# Fitting a minibinder to holo-[acyl-carrier-protein] synthase

A tryptophan sits in a largely helical patch of holo-[acyl-carrier-protein] synthase from Chloroflexota, amid other hydrophobic side chains and several arginines. This patch is the target of a 65-residue minibinder.

Target sequence: MLITGVDIVEIDRVARVTKEYGKRFLERIYTEEERLYCRGRAPQLASRFAAKEAVMKALGTGTRGVGWKDIEIRRRRGSAPFIKLHGRANIRAEQIGVQDIALSLSHSEKYAVASVVGQSNRGNLIPRVPDTQ

Starting binder sequence: MSIVEYYAQFDNEDIQEVVREYREFQEKVERLAGTYSPRGLYMLQIVAEEFEDDLIERGRRLAAQ

Co-folded model of the target and the binder:
């Protein structure tokens, strides 16, 4: 069974919050590896924020069911970005039988978007946690 | 009692510094609340949660001494 998630984030909003509250915001949301890759660049930060939210939707946990840093976006030079799950996000993926989650990131001047698709071996047998947003 | 009010009672400068920073953050958010979109306010709630987590962790380290 396919699971999916999509999210869009205004880049300038991430830039403003980063400028005003940098350490508190960035360290809450992003792993050290993600912060090193993004180097404070707002489009990259926004796309990863959107990716984390898209994964939360695909897993059916909502924004409070897993930790932000439990969904890590990794990228090796010259390769497409990919998702690494940790902690509660990994536990949820195992519960619904998700092996891999494919990720696509893009952004315009104003918006970053992330789309994810995964395949669940057990998705229909495990109830989806309602999205309360 | 809020978690910030609870930790504000501690006689510990490390904790008091975080409490001061959080209160300054709250005052700034209050002044600027009308200028933030719903998404912007959501992101500021994430910052508020980070302050609270920091206070909890510092309290746990203090209790472990």
């Amino acid at each position: 069974m396919l699971i999916t998630g999509v999210d869009i984030v205004e880049i300038d909003r991430v830039a403003r919050v980063t400028k005003e509250y940098g350490k508190r915001f960035l360290e809450r949301i992003y792993t050290e590896e993600e912060r090193l890759y993004c180097r404070g660049r707002a489009p990259q930060l926004a796309s990863r924020f959107a990716a984390k939210e898209a994964v939360m939707k695909a897993l059916g946990t909502g924004t409070r069911g897993v930790g932000w840093k439990d969904i890590e976006i990794r990228r090796r030079r010259g390769s497409a970005p990919f998702i690494k799950l940790h902690g509660r996000a990994n536990i949820r993926a195992e519960q619904i039988g998700v092996q891999d989650i494919a990720l696509s990131l893009s952004h315009s001047e104003k918006y970053a978007v992330a789309s994810v698709v995964g395949q669940s071996n057990r998705g229909n047998l495990i109830p989806r946690v309602p999205d309360t947003q | 009692m809020s978690i910030v009010e609870y930790y504000a009672q501690f006689d510990n400068e490390d904790i008091q510094e975080v409490v001061r920073e959080y209160r300054e953050f709250q005052e700034k958010v209050e002044r600027l609340a009308g200028t933030y979109s719903p998404r912007g306010l959501y992101m500021l709630q994430i910052v508020a949660e980070e302050f609270e987590d920091d206070l909890i962790e510092r309290g746990r380290r203090l209790a472990a001494q």

Every structure here is modeled, and every verdict on binding is a prediction drawn from those models rather than a measurement.

The starting binder lays its third helix across the target's Y21, F25, F49 and W68, with some help from its second helix. Each round makes one change to the parent, meaning the best design so far.

## Round 1: F25M

Would F25M be a step backward for this binder? Yes, predicted binding worsens sharply, and the parent stays.

The binder's F25, in helix 2, rests against the target's Y21. With methionine, the binder cannot be placed reliably, so there are no new contacts to read. A flexible chain may be a poor substitute for a rigid ring beside that tyrosine.

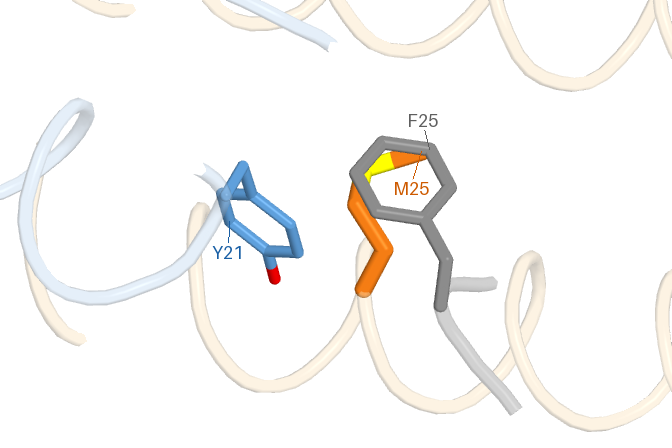
F25M beside the target's Y21, with the old side chain in gray, the new one in orange and the target in blue. In every panel, a dashed line is a polar contact in that particular model; the discussion ignores those that don't recur across predictions.

## Round 2: M43I

Does M43I improve or worsen binding? It is predicted to worsen it greatly, so methionine stays.

From helix 3, M43 nestles among the target's R13, V14, V17, F25 and F49. The variant yields no trustworthy model of the complex. Isoleucine is also hydrophobic, but it is shorter and branches near the backbone, which suggests that this pocket needs reach and flexibility.

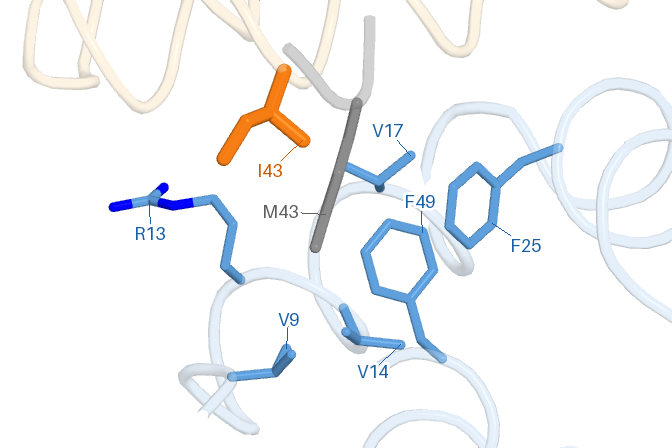
M43I, overlaid on the parent's pose, with the target's V9, R13, V14, V17, F25 and F49.

## Round 3: D53E

Does the D53E variant gain or lose affinity? It loses predicted affinity and is set aside.

D53, in helix 3, forms a salt bridge with the target's R28, whereas glutamate only grazes that arginine. The charge is the same, so the extra carbon probably carries the acid group out of position.

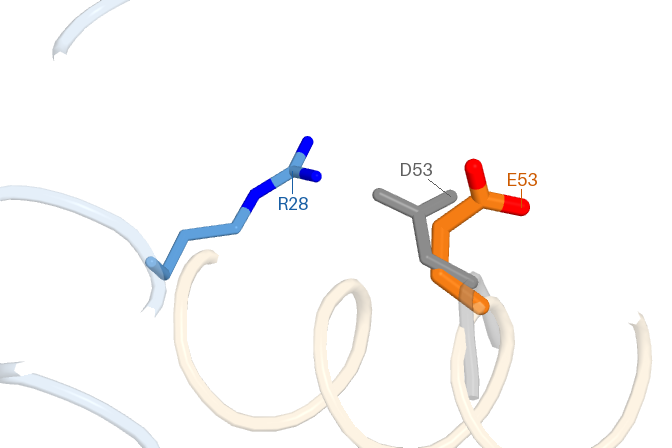
D53E and the target's R28.

## Round 4: F51G

Assume F51G is introduced. Is binding predicted to drop? Yes, steeply, and the change is discarded.

The ring of F51, in helix 3, lies against the target's R24. With glycine, the binder's placement becomes uncertain. Losing the ring may be the cause, although glycine also tends to loosen helices.

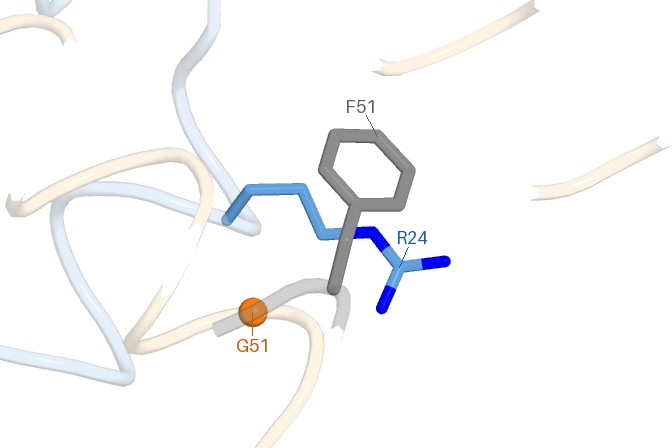
F51G, overlaid on the parent's pose, with the target's R24.

## Round 5: R39Q

Should you expect R39Q to leave binding intact, or alter it? Predicted binding improves, and this variant becomes the parent.

R39, early in helix 3, forms salt bridges with the target's D7 and E53 and a hydrogen bond to its I8 backbone. Glutamine gives up the bridges but keeps that bond, adds another to the target's E10 backbone and leans on its V9. The binder's S37 also gains a hydrogen bond to the target's E10. A shorter polar side chain seems to fit this strand well enough to outweigh the lost charge pairs.

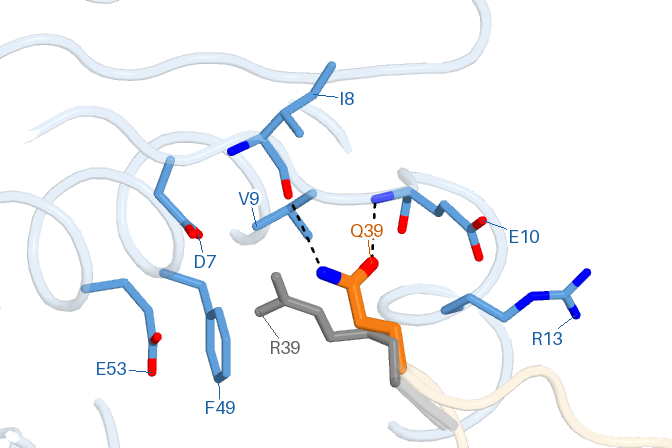
R39Q with the target's D7, I8, V9, E10, R13, F49 and E53.

## Round 6: E21Q

Would E21Q set the binder back? No, the prediction is more like standing still, and the parent is kept.

In helix 2, E21's salt bridge with the target's R24 becomes a hydrogen bond. Elsewhere, the binder's Y42 and I46 settle against the target's E53 and F25, respectively. A neutral polar partner for the arginine appears sufficient here.

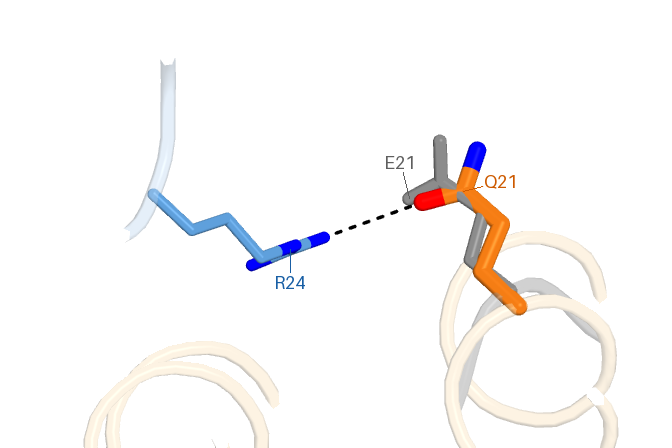
E21Q and the target's R24.

## Round 7: D53W

Can you tell whether D53W improves or worsens binding? Neither; it looks neutral in the model and is not adopted.

Tryptophan replaces the salt bridge to the target's R28 by lying against that arginine, while the binder's E50 loses a bridge to the target's R24. Taken with D53E, this suggests that position 53 needs solid contact with the arginine, through either charge or a broad ring.

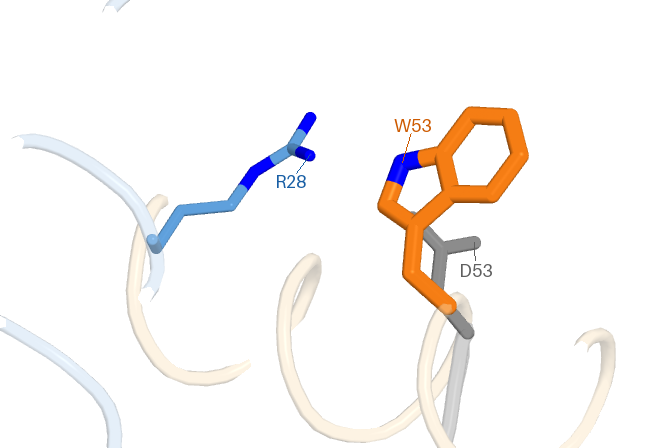
D53W and the target's R28.

## Round 8: G40E

Does G40E gain or lose affinity for the target? It gains predicted affinity and joins R39Q in the parent.

G40, in helix 3, scarcely reaches the target's R13 and V17. Glutamate presses against both and forms salt bridges with the target's R13 and R16. The binder's Q39 and Y42 also pick up contact with the target's R13 and E53, respectively, though its S37 loses the bond to the target's E10. Filling a gap with a complementary charge is the likely benefit, and replacing glycine may also steady the helix.

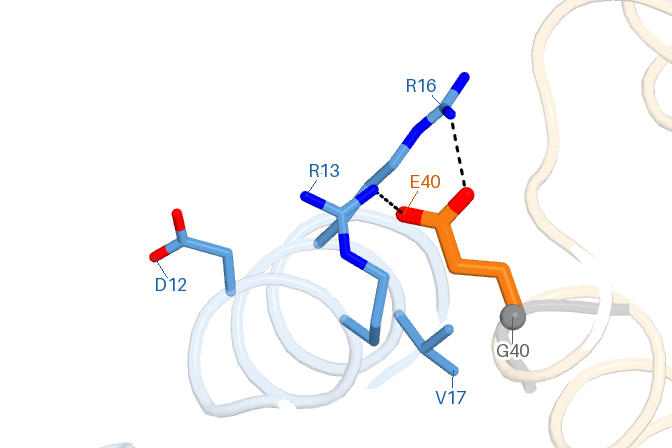
G40E with the target's D12, R13, R16 and V17.

## Round 9: V47G

Suppose V47G is made. Is binding predicted to fall? Yes, by a large margin, so valine remains.

V47, midway along helix 3, sits against the target's Y21 and F25, while glycine holds no lasting contact. The binder's V29 now meets the target's Y21, but its E50 loses the bridge to the target's R24. An emptied hydrophobic space and a looser helix could both contribute.

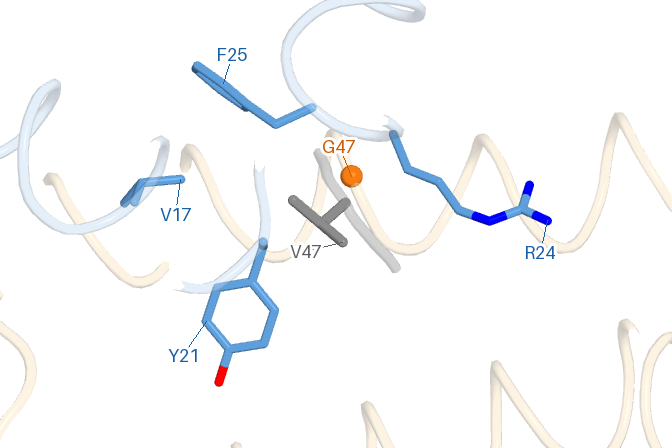
V47G with the target's V17, Y21, R24 and F25.

## Round 10: V18E

Should you expect V18E to preserve binding, or shift it? It shifts predicted binding for the worse and is dropped.

V18, in helix 2, only brushes the target's R24, and glutamate forms a salt bridge with it. However, the binder's E50 loses both its bridge and its packing with that arginine, and its V47 parts from the target's Y21. The new acid may be competing for an arginine that is already well served.

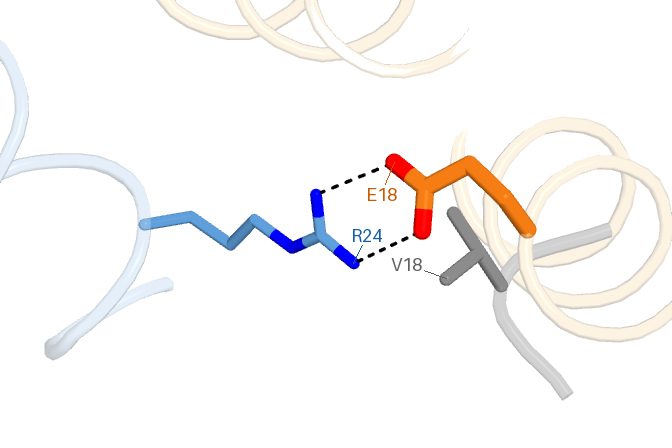
V18E and the target's R24.

## Round 11: A48L

Would A48L be a step backward? No, predicted binding holds about level, and the parent stands.

Neither side chain at this helix 3 position keeps in touch with the target, but other contacts shuffle. For example, the binder's E21 switches from the target's R24 to R28, its K28 bonds to the target's E20 backbone, and its Y42 and M43 leave the target's W68 and F25. The gains and losses may cancel.

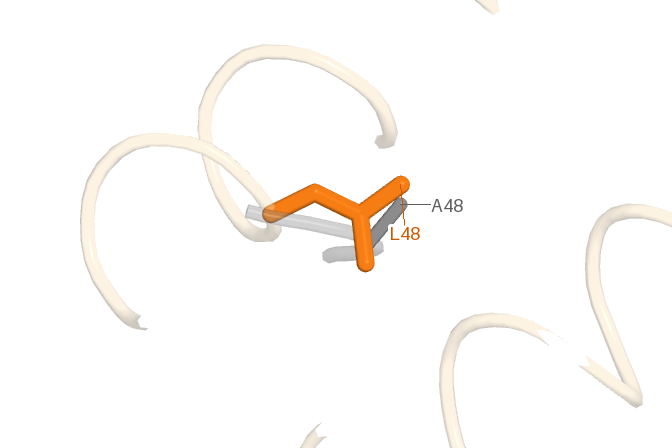
A48L, with no target residue near enough to draw.

## Round 12: Q39E

Does Q39E strengthen or weaken binding? Neither, by prediction, so glutamine carries on.

Glutamate keeps the contacts with the target's V9, R13 and E10 backbone. It loses the bond to the target's I8 and brings a negative charge near its E10, at no evident cost. Since glutamine and glutamate are similar in shape, fit probably matters more here than charge.

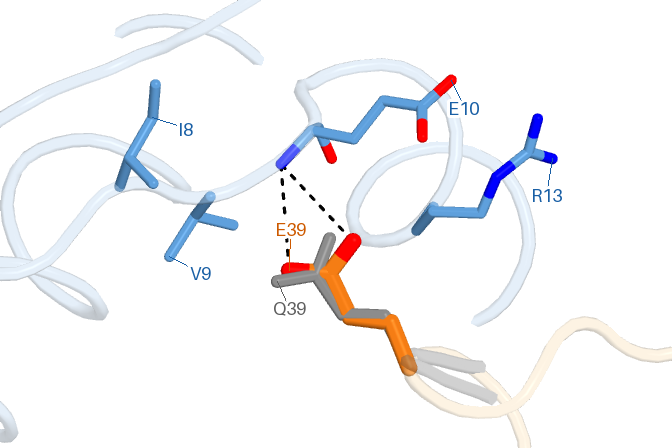
Q39E with the target's I8, V9, E10 and R13.

## Round 13: E50N

Does the E50N variant gain or lose affinity? Neither; predicted affinity is about the same, and the parent is retained.

E50, in helix 3, lies against the target's R24 and R28 and forms a salt bridge with the former. Asparagine still touches both and substitutes a hydrogen bond, while the binder's E49 adds packing against the target's R28. Together these appear to cover for the missing charge.

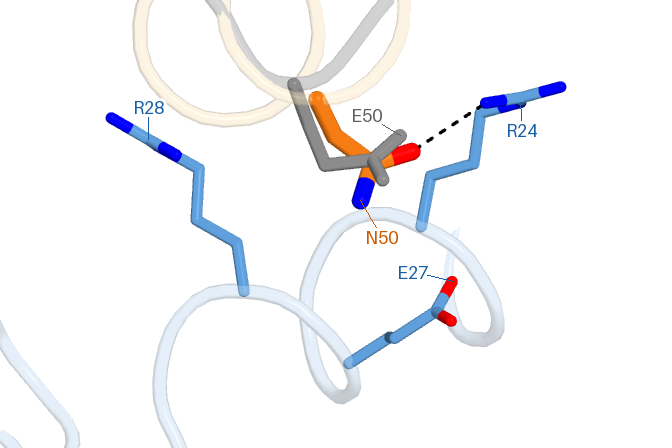
E50N with the target's R24, E27 and R28.

## Round 14: D11E

Assume D11E is introduced. Is binding predicted to drop? No, it is predicted to stay level, and the change is not kept.

Neither acid at this binder loop position makes persistent contact with the target, so the added length presumably has little to act on.

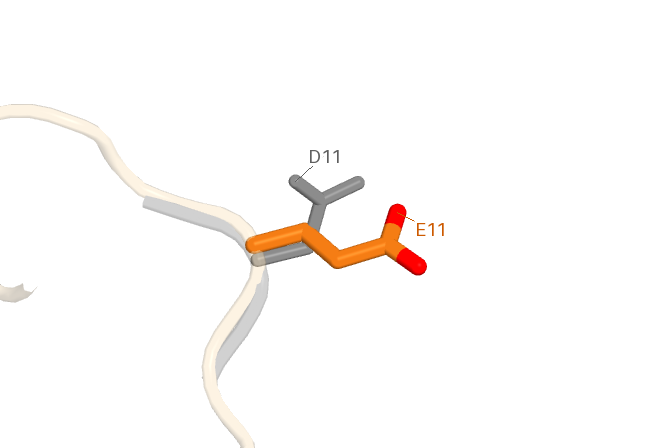
D11E, with no target residue near enough to draw.

## Round 15: Y42W

Should you expect Y42W to leave binding intact, or alter it? It leaves predicted binding intact, and tyrosine stays.

Y42, in helix 3, touches the target's F49, E53 and W68 and hydrogen-bonds to that glutamate. Tryptophan keeps the bond and the aromatic neighbors, and trades packing against the target's E53 for its T63. The binder's Q39 slips off the target's R13. The larger ring seems to bring no net benefit.

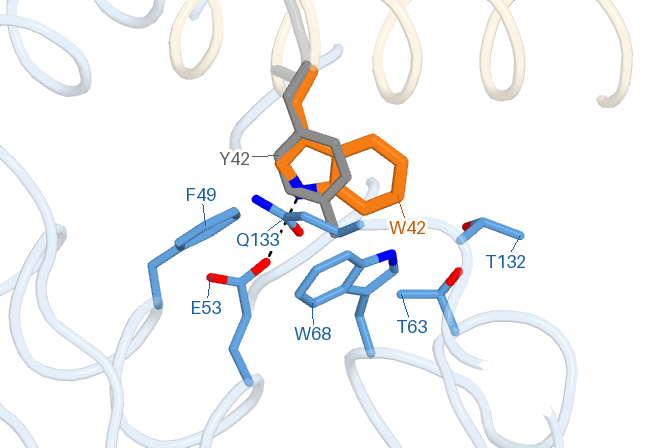
Y42W with the target's F49, E53, T63, W68, T132 and Q133.

## Round 16: Y42H

Would Y42H be a setback? No, modeled binding is essentially unmoved, and the parent stays.

Histidine still touches the target's F49 and hydrogen-bonds to its E53, but gives up packing against that glutamate and the target's W68. The binder's Q39 again leaves the target's R13. A ring that can donate a hydrogen bond may be enough, as tyrosine, tryptophan and histidine all offer one.

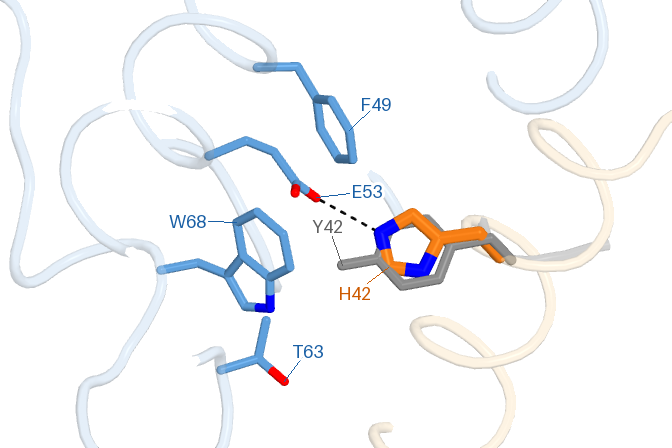
Y42H with the target's F49, E53, T63 and W68.

## The resulting design

The best design carries R39Q and G40E and is predicted to bind far better than the start, with a confidently modeled interface.

Final binder sequence: MSIVEYYAQFDNEDIQEVVREYREFQEKVERLAGTYSPQELYMLQIVAEEFEDDLIERGRRLAAQ

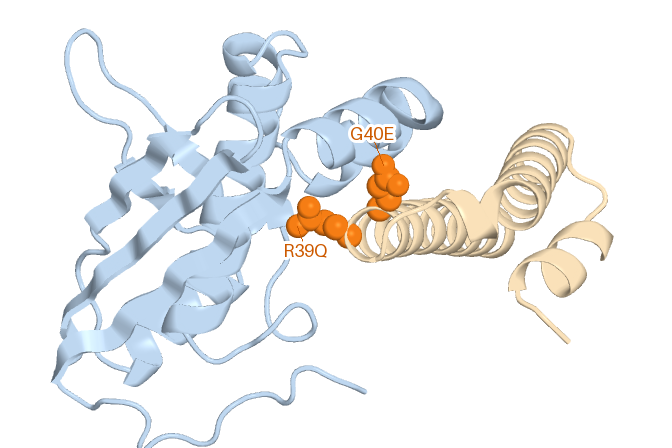
The whole final complex, with the target in pale blue, the binder in pale orange and the side chains changed by R39Q and G40E as orange spheres.

## What this target wants

The predictions favor a hydrophobic core on binder helix 3: a long, flexible methionine at 43, valine at 47 against the target's aromatic rings, and phenylalanine at 51, supported by phenylalanine at 25 in helix 2. The binder's L44 and I46 also contact the target but are untested.

Early in helix 3, they favor glutamine or glutamate at 39, bonding to the target's strand backbone, and glutamate at 40, facing the target's R13 and R16. Binder position 42 accepts hydrogen-bonding rings of different sizes. Around the target's R24 and R28, keeping contact appears to matter more than any single charge, since binder positions 21 and 50 each tolerate an amide and 53 tolerates tryptophan.

The predictions argue against glycine at binder positions 47 or 51, isoleucine at 43, methionine at 25, a longer acid at 53, and an added acid at 18 that may compete for the target's R24.